# Antibody substitutions against a bacterial CRM domain-containing protein

Target sequence: MNAKKRSKLSSLSHHLDPLVFIGRGGVNDGVINSIEKNIEKYELIKVKFNDHKENKKELSKKISETLDCEVVKIIGHTLILYKENSDSEKRSIKV

Starting Fv, with heavy chain (HC) and light chain (LC) each numbered sequentially: VH: QVQLQQSGPDVVRPGVSVKISCKGSGYTFDDSFMHWVKQSHAKSLEWIGVIFIAFDQLKYNQKFKGKAAITVDKSSSTAYLELARLTSEDSAIYYCASKNHLLGDYYWGQGTSVTVSS VL: DIVLTQSPATLSVTPGDSVSLSCRASQTVYNELHWYQQKSHESPRLLIKYASESVSGIPSRFSGSGSGTDFTLSINSVETEDFGMYFCQQVDDLPRTFGAGTKLELK

Co-folded model of the target and the binder:
């Protein structure tokens, strides 16, 4: 992902509310499944760390590798994820 | 044009339940967050909870767990707030507020007054 | 829960005055703070989103500034229609929380 696209996605993400929350259970199968269904529909989503805050970078990398999605940024206790829908007619984000 | 139309005022006795409706129009109802907010006569605003409608993803303020229940009927584009076992402390104006996931702005309903008369 | 402390509780002004309303958060909320106006018997009206961003349909005399824990709503040249309550709301963490409000009233 080039710097211009990352910057635009970062700007768009500013107004998102979290769709997925990471609690004491960490990045478990439930969290992964929730991220997968939300990112498939909306392409750009915000995930909030309510726990495991000291491990944000490591857990974000795990999510990115597991779901083949991109980390747009990590700021405060939030993670911004992006995955372009391969079907252009289902795309929510138009760049 | 986005509109959130809430049900009319209720005056009820202690111990009963009420169910407030909030009908959304002018936007994609399923792709939105629906929030509920309580405003007591002391003017304080308290966030009750939220549902992300597409996936029925609920979060409650711990203070309102056991008091409030948020539900939706997608086919009628209507969200509901049910308040259980009412006391005089539940007398307030209750607002719904909607935000589309991608579009950013909040739109508020007109409010529903609940008065618990003992 | 994140506590928002608004000051002053009441601000008495003459139309044409410029004023500033304060909101302080008990921990950083970054820029995740909104300002609302509420007139008597009306629902809250969003004035400023994300600390400083304008909202369509809101007069330009309203502006917001600040980040982290200290936030300010400014009203340049108050008009008579501006009297009412002003609330801040943090949207960084759950539960979402509001300040107790500042009443803007005619002197």
């Amino acid at each position: 992902m080039n710097a211009k696209k990352r910057s635009k996605l970062s700007s768009l993400s500013h107004h998102l509310d979290p769709l997925v929350f990471i609690g004491r259970g960490g990045v478990n199968d439930g969290v992964i499944n929730s991220i997968e269904k939300n990112i498939e529909k909306y392409e750009l989503i915000k995930v909030k760390f309510n726990d495991h805050k000291e491990n944000k970078k490591e857990l974000s990398k795990k999510i990115s590798e597991t779901l083949d999605c991109e980390v747009v940024k990590i700021i405060g206790h939030t993670l911004i994820l992006y995955k372009e829908n391969s079907d252009s007619e289902k795309r929510s984000i138009k760049v | 044009q986005v509109q959130l139309q809430q049900s009319g005022p209720d005056v009820v006795r202690p111990g009963v339940s009420v169910k407030i409706s909030c009908k959304g129009s002018g936007y994609t109802f399923d792709d939105s967050f629906m929030h509920w907010v309580k405003q007591s006569h002391a003017k304080s605003l308290e966030w009750i909870g939220v549902i992300f409608i597409a996936f029925d993803q609920l979060k409650y303020n711990q203070k309102f767990k056991g008091k409030a229940a948020i539900t939706v009927d997608k086919s009628s584009s209507t969200a509901y707030l049910e308040l259980a076992r009412l006391t005089s402390e539940d007398s307030a104006i209750y607002y719904c507020a909607s935000k589309n996931h991608l579009l950013g702005d909040y739109y508020w309903g007109q409010g529903t007054s609940v008065t618990v008369s003992s | 829960d994140i506590v928002l402390t608004q000051s002053p509780a009441t601000l008495s002004v003459t139309p044409g005055d410029s004023v500033s309303l304060s909101c302080r958060a008990s921990q950083t909320v970054y820029n995740e703070l909104h300002w609302y106006q509420q007139k008597s018997h009306e629902s809250p009206r969003l004035l400023i989103k994300y600390a400083s961003e304008s909202v369509s349909g809101i007069p330009s005399r309203f502006s917001g500034s600040g980040s982290g824990t200290d936030f300010t709503l400014s009203i340049n040249s108050v008009e008579t229609e501006d009297f009412g309550m002003y609330f801040c709301q943090q949207v960084d963490d759950l539960p979402r929380t509001f300040g107790a409000g500042t009443k803007l009233e005619l002197k």

Binding was never measured; all structures and outcomes here are computed predictions.

## The HC loops facing target K41 and Y42

Q: Round 1 makes HC D30Y+F52R. D30 grazes target Y42, and F52 rests against target L19 and Y42. What happens?

A: Predicted affinity is far lower, and the model cannot place the antibody reliably. Arginine probably suits that hydrophobic patch poorly, though either substitution could be responsible.

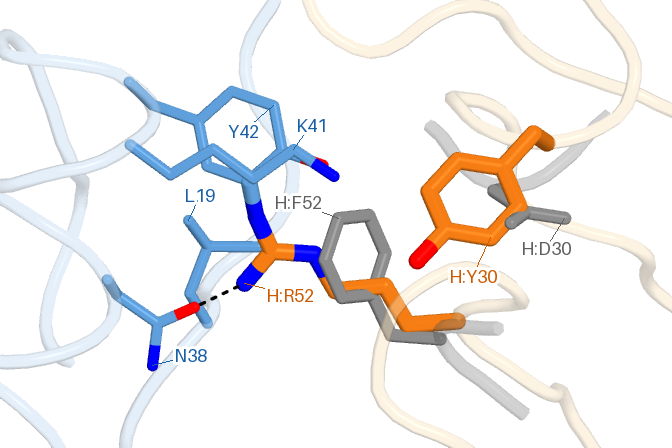
HC D30Y+F52R near target L19, N38, K41 and Y42, with old side chains gray, new ones orange and target residues blue. Each close-up shows one of several predicted models, with close polar atoms joined by dashes; the text follows the consensus of the predictions, so the two can differ.

Q: Round 2 tries HC F55L+Y106S. F55 lies along target K37, N38 and K41, while Y106 hydrogen-bonds to target D17. How does it rank?

A: Far worse than the start, with no dependable pose. Both replacements are smaller, so lost aromatic surface may be the cause.

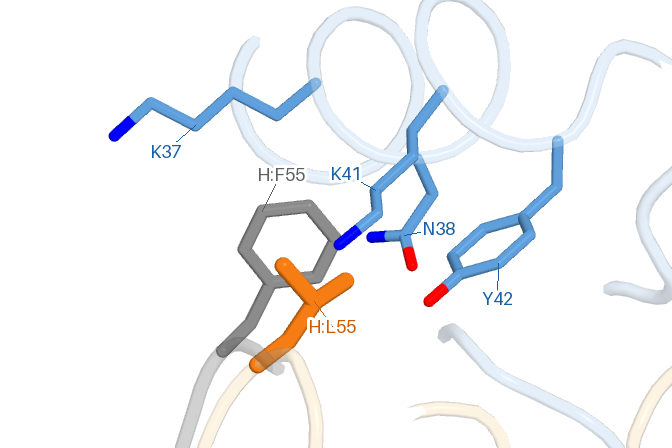
HC F55L beside target K37, N38, K41 and Y42.

Q: Round 3 brings HC D31R+Y106K. D31 salt-bridges to target K41 and both touches and hydrogen-bonds to target Y42; Y106 bonds to target D17. Help or harm?

A: The pair is expected to hurt badly, and the binding mode becomes uncertain. Arginine facing K41 plausibly turns attraction into repulsion.

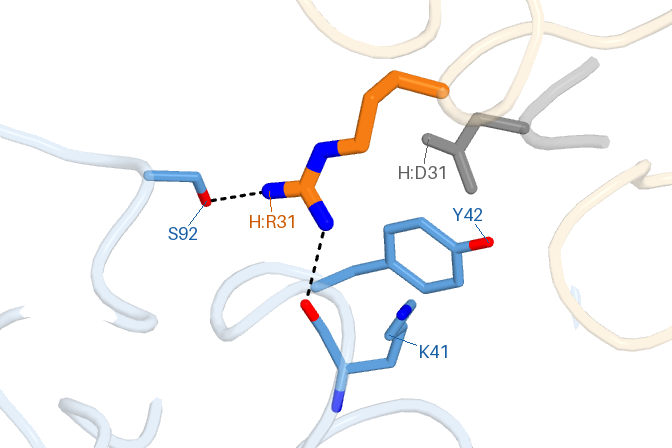
HC D31R with target K41, Y42 and S92.

## Ring contacts across both chains

Q: Round 4 combines HC H101K with LC L94I. H101 nestles against target L16, L19 and Y42 and hydrogen-bonds to the target's L44 backbone; L94 touches target F21. What follows?

A: Predicted affinity falls sharply, leaving no trustworthy pose. A flexible, charged lysine may be a poor stand-in for a ring in this largely nonpolar site.

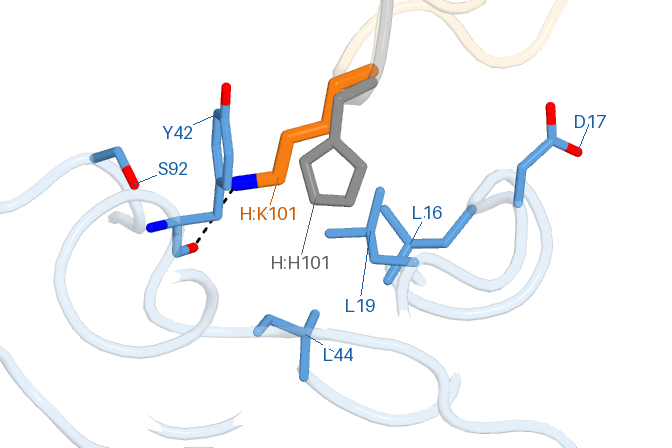
HC H101K among target L16, D17, L19, Y42, L44 and S92.

Q: Round 5 tests HC D31E+F55Y. D31 engages target K41 and Y42, and F55 covers target K37, N38 and K41. What is the effect?

A: The variant ranks far worse, and its placement is unresolved. Glutamate keeps the charge but reaches farther, which may upset the local geometry; the tyrosine's share is unknown.

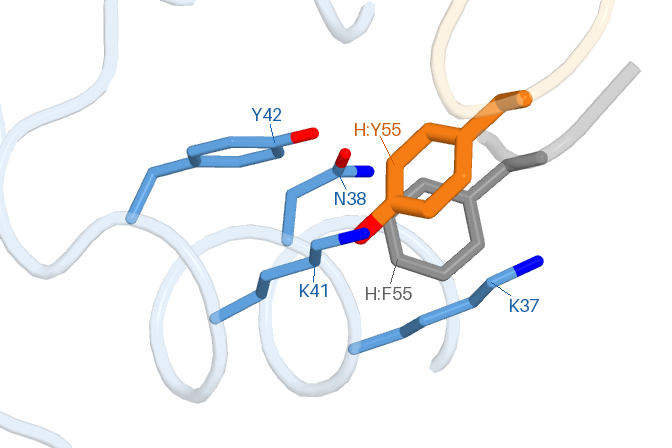
HC F55Y near target K37, N38, K41 and Y42.

Q: Round 6 makes HC F33Y+F55Y, adding a hydroxyl to each ring. F33 contacts target D17 and L19; F55 contacts target K37, N38 and K41. How does it fare?

A: It is predicted to destabilize the complex severely, and no reliable pose emerges. One or both sites may lack room or a partner for a hydroxyl.

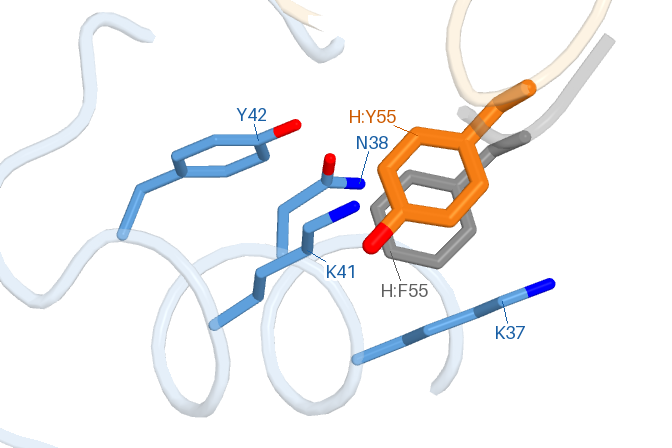
HC F55Y alongside target K37, N38, K41 and Y42.

Q: Round 7 joins HC F33M to LC Y50R+D92T. F33 meets target D17 and L19. Y50 leans on target H14 and H15, bonding to the latter's backbone, while D92 holds target K48 by a salt bridge and a backbone hydrogen bond. What results?

A: Predicted affinity is much lower, and the docking is uncertain. Giving up the rings and the acid together may cost too much.

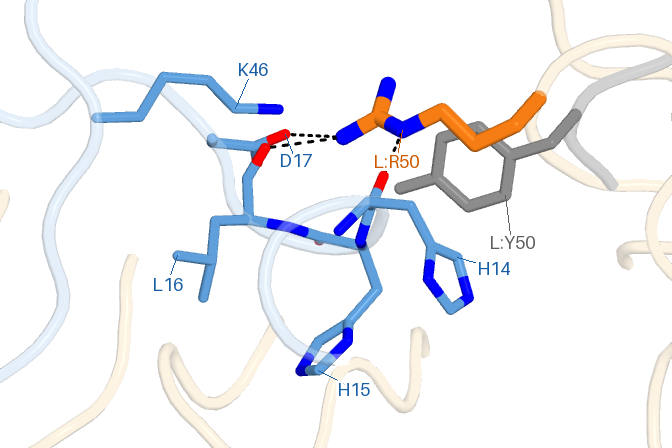
LC Y50R with target H14, H15, L16, D17 and K46.

## The CDR-H3 and CDR-L3 region

Q: Round 8 pairs HC H101Y with LC R96Y. H101 contacts target L16, L19, Y42 and the L44 backbone; R96 salt-bridges to target D17. Where does it rank?

A: Far better, so both substitutions carry forward in the best design so far. Y101 keeps the histidine's contacts, while Y96 gives up the salt bridge and brushes target P18 and F21. HC F33 gains target P18, LC D93 pairs with target K53, and LC L94 reaches target N50. The larger HC ring may fill its site better, but neither substitution is tested alone.

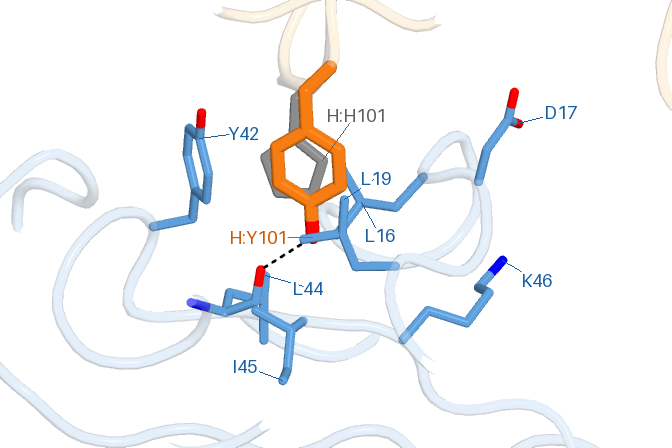
HC H101Y among target L16, D17, L19, Y42, L44, I45 and K46.

Q: Round 9 tries LC Y30F+Y96G. Y30 rests on target G76 and H77, and Y96 lightly touches target P18 and F21. What happens?

A: Predicted affinity falls steeply. Neither new residue keeps a lasting target contact. HC L102 gains target Y42, but HC F33 loses target P18, and the hydrogen bonds from HC Q57 and Y106 disappear. Y96 may support neighboring loops in a way glycine cannot.

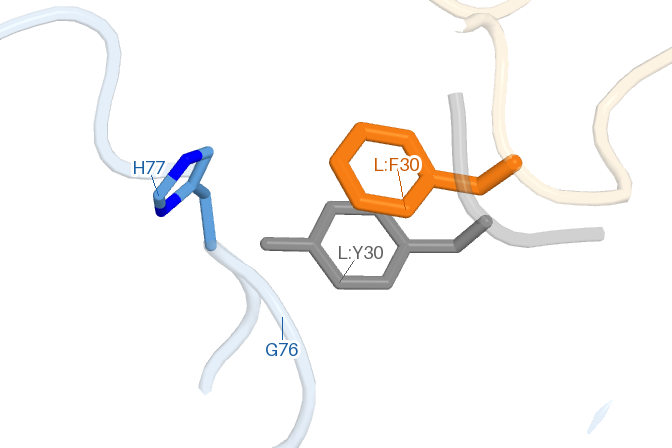
LC Y30F beside target G76 and H77.

## The loops along target H15 to L19

Q: Round 10 makes HC F55Y+Q57H plus LC K49Q. F55 lines target K37, N38 and K41; Q57 hydrogen-bonds to target N38 and the L19 backbone; framework K49 skims target H15. What is the outcome?

A: It ranks worse than the best design so far. Y55 loses K41, H57 only grazes target L19 and S34, and Q49 still skims H15. HC Y101 and L102 gain contacts, while HC Y106 and LC E53 lose some. The glutamine's missing hydrogen bonds are a likely cost.

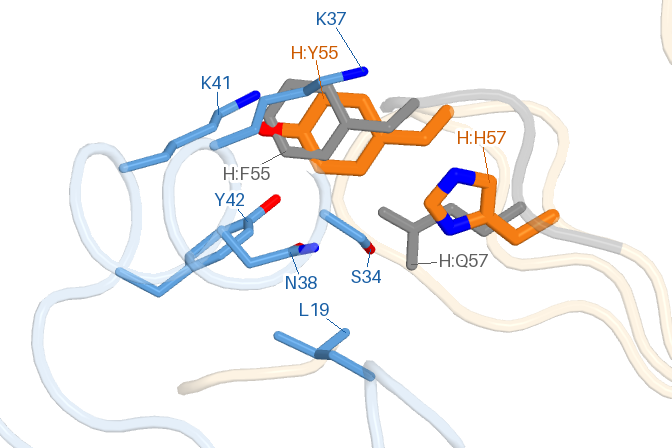
HC F55Y+Q57H with target L19, S34, K37, N38, K41 and Y42.

Q: Round 11 combines HC F33L with LC Y96F. F33 covers target D17, P18 and L19; Y96 brushes target P18 and F21. Help or harm?

A: The pair is expected to hurt. Both positions lose P18, although LC E32 gains a salt bridge to target K48. The smaller side chains probably fit this stretch less snugly.

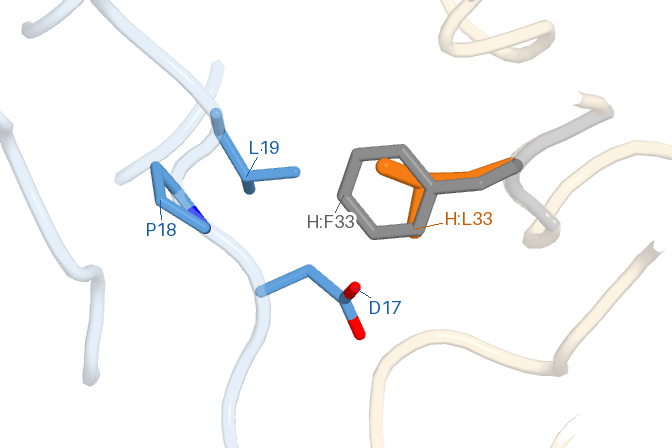
HC F33L against target D17, P18 and L19.

## The edges of the interface

Q: Round 12 tests LC E32K+V91T. Both original residues make only glancing contact with target K48. How does it do?

A: Predicted affinity rises, making this the best design so far. K32 just reaches target T78, and T91 has no persistent contact. HC F33 loses target P18, HC Y106 its bond to target D17, and LC E53 its bond to target H14. These contacts do not explain the gain.

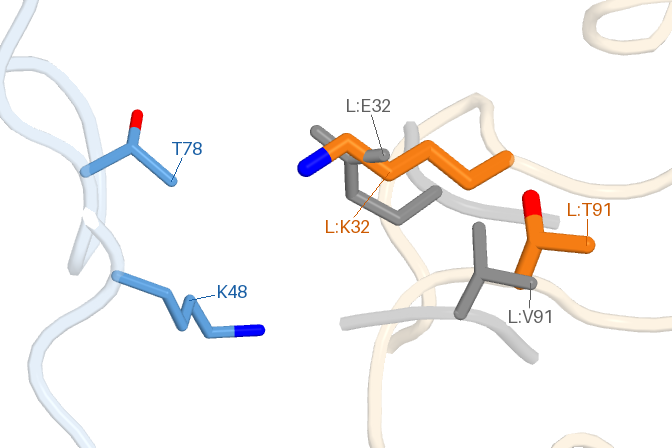
LC E32K+V91T near target K48 and T78.

Q: Round 13 pairs HC L103G with LC S52T. Neither original residue touches the target consistently. What changes?

A: The ranking is about level, and neither substitution is kept. G103 grazes target H15, while T52 stays clear. Added contacts from HC A54, F55 and L102 may offset the loss of HC D31's salt bridge and of LC E53's packing against H15.

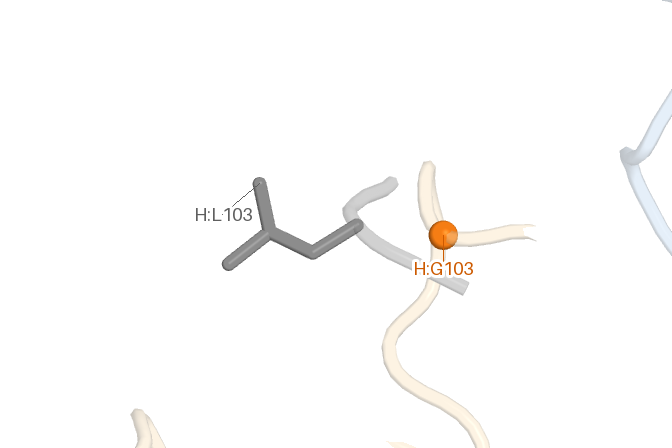
HC L103G, with no target residue near enough to draw.

Q: Round 14 makes HC D30E+N100Q+L102F. D30 grazes target Y42, N100 has no regular contact, and L102 lightly meets target L16, S92 and I93. What follows?

A: Predicted affinity is higher, and all three join the best design so far. E30 salt-bridges to target K41, F102 settles against target L16, Y42, S92 and I93, and Q100 stays unengaged. HC A54 gains target K41 and Y42, and LC D93 pairs with target K48, though LC E53 packs less against target H15. The longer acid and broader ring plausibly close gaps, but their shares cannot be separated.

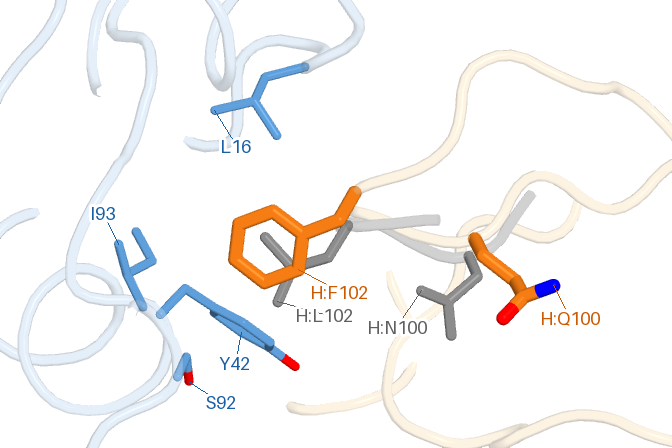
HC N100Q+L102F with target L16, Y42, S92 and I93.

## The contacts around target Y42 and K48

Q: Round 15 tries HC F55M+Y101S. F55 lies on target K37, N38 and K41; Y101 contacts target L16, L19 and Y42 and bonds to the L44 backbone. How does it rank?

A: Far worse, with no pose the model trusts. Serine likely leaves the tyrosine's site empty, and methionine lacks phenylalanine's flat face.

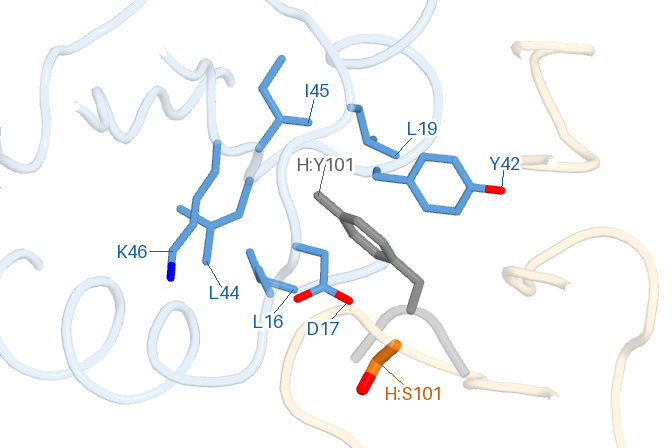
HC Y101S, overlaid on the earlier design's pose, with target L16, D17, L19, Y42, L44, I45 and K46.

Q: Round 16 joins HC D31G to LC D92Y+L94F. D31 engages target K41 and Y42, D92 holds target K48, and L94 touches target F21. What is the effect?

A: The set is predicted to destabilize the complex greatly. G31 only skims Y42, Y92 keeps the backbone bond and lies against K48 without a salt bridge, and F94 still meets F21. HC F55 gains Y42, but HC E30 and A54 lose K41, and HC Q57 loses target N38. Losing charge pairing with the lysines is a likely cause.

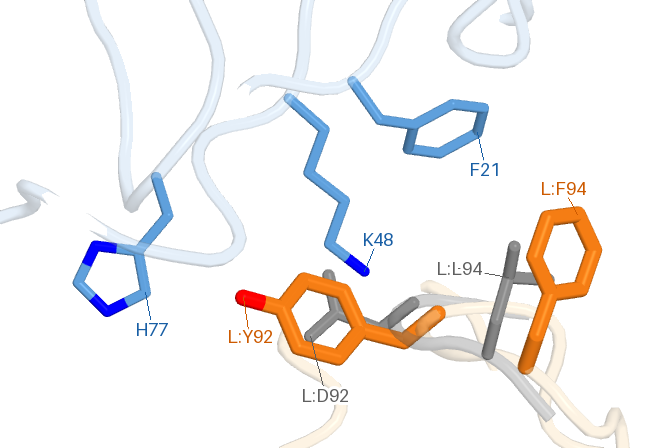
LC D92Y+L94F near target F21, K48 and H77.

## What the predictions favor

The overall best is the round 14 design, carrying HC D30E+N100Q+H101Y+L102F and LC E32K+V91T+R96Y. It ranks far better than the start, with a confidently modelled interface.

Final sequences: VH: QVQLQQSGPDVVRPGVSVKISCKGSGYTFEDSFMHWVKQSHAKSLEWIGVIFIAFDQLKYNQKFKGKAAITVDKSSSTAYLELARLTSEDSAIYYCASKQYFLGDYYWGQGTSVTVSS VL: DIVLTQSPATLSVTPGDSVSLSCRASQTVYNKLHWYQQKSHESPRLLIKYASESVSGIPSRFSGSGSGTDFTLSINSVETEDFGMYFCQQTDDLPYTFGAGTKLELK

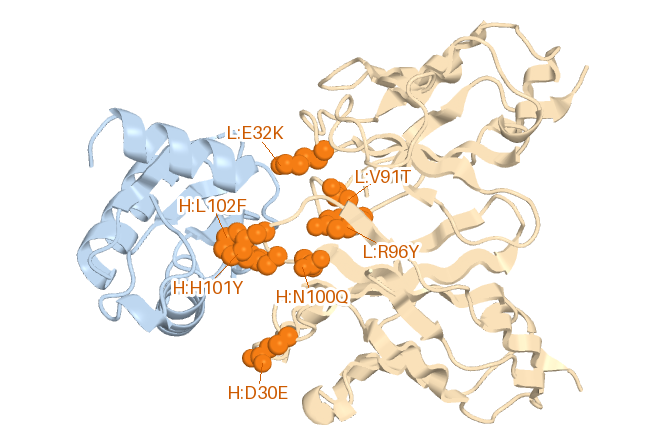
The whole final complex, target pale blue and binder pale orange, with side chains that differ from the start as orange spheres.

Substitutions always came in groups, so single-position preferences are inferences. The predictions favor aromatic cover for target L16, L19 and Y42, supplied by HC F33, F52, Y101 and F102. HC F55 lines the target's K37 to K41 helix, while HC Q57 hydrogen-bonds to target N38 and the L19 backbone.

Acids suit target K41 (HC E30 and D31) and K48 (LC D92 and D93). HC K99 pairs with target D17, LC Y50 and E53 hold target H15, and LC L94 covers target F21. At LC 96, tyrosine appears preferable despite its light contact. Charge matching is not the whole story, since the retained LC K32 sits near target K46.

The predictions argue against removing the acids at HC 31 and LC 92, lengthening HC D31, adding hydroxyls to HC F33 or F55, and replacing the interface rings with small, flexible or positively charged side chains.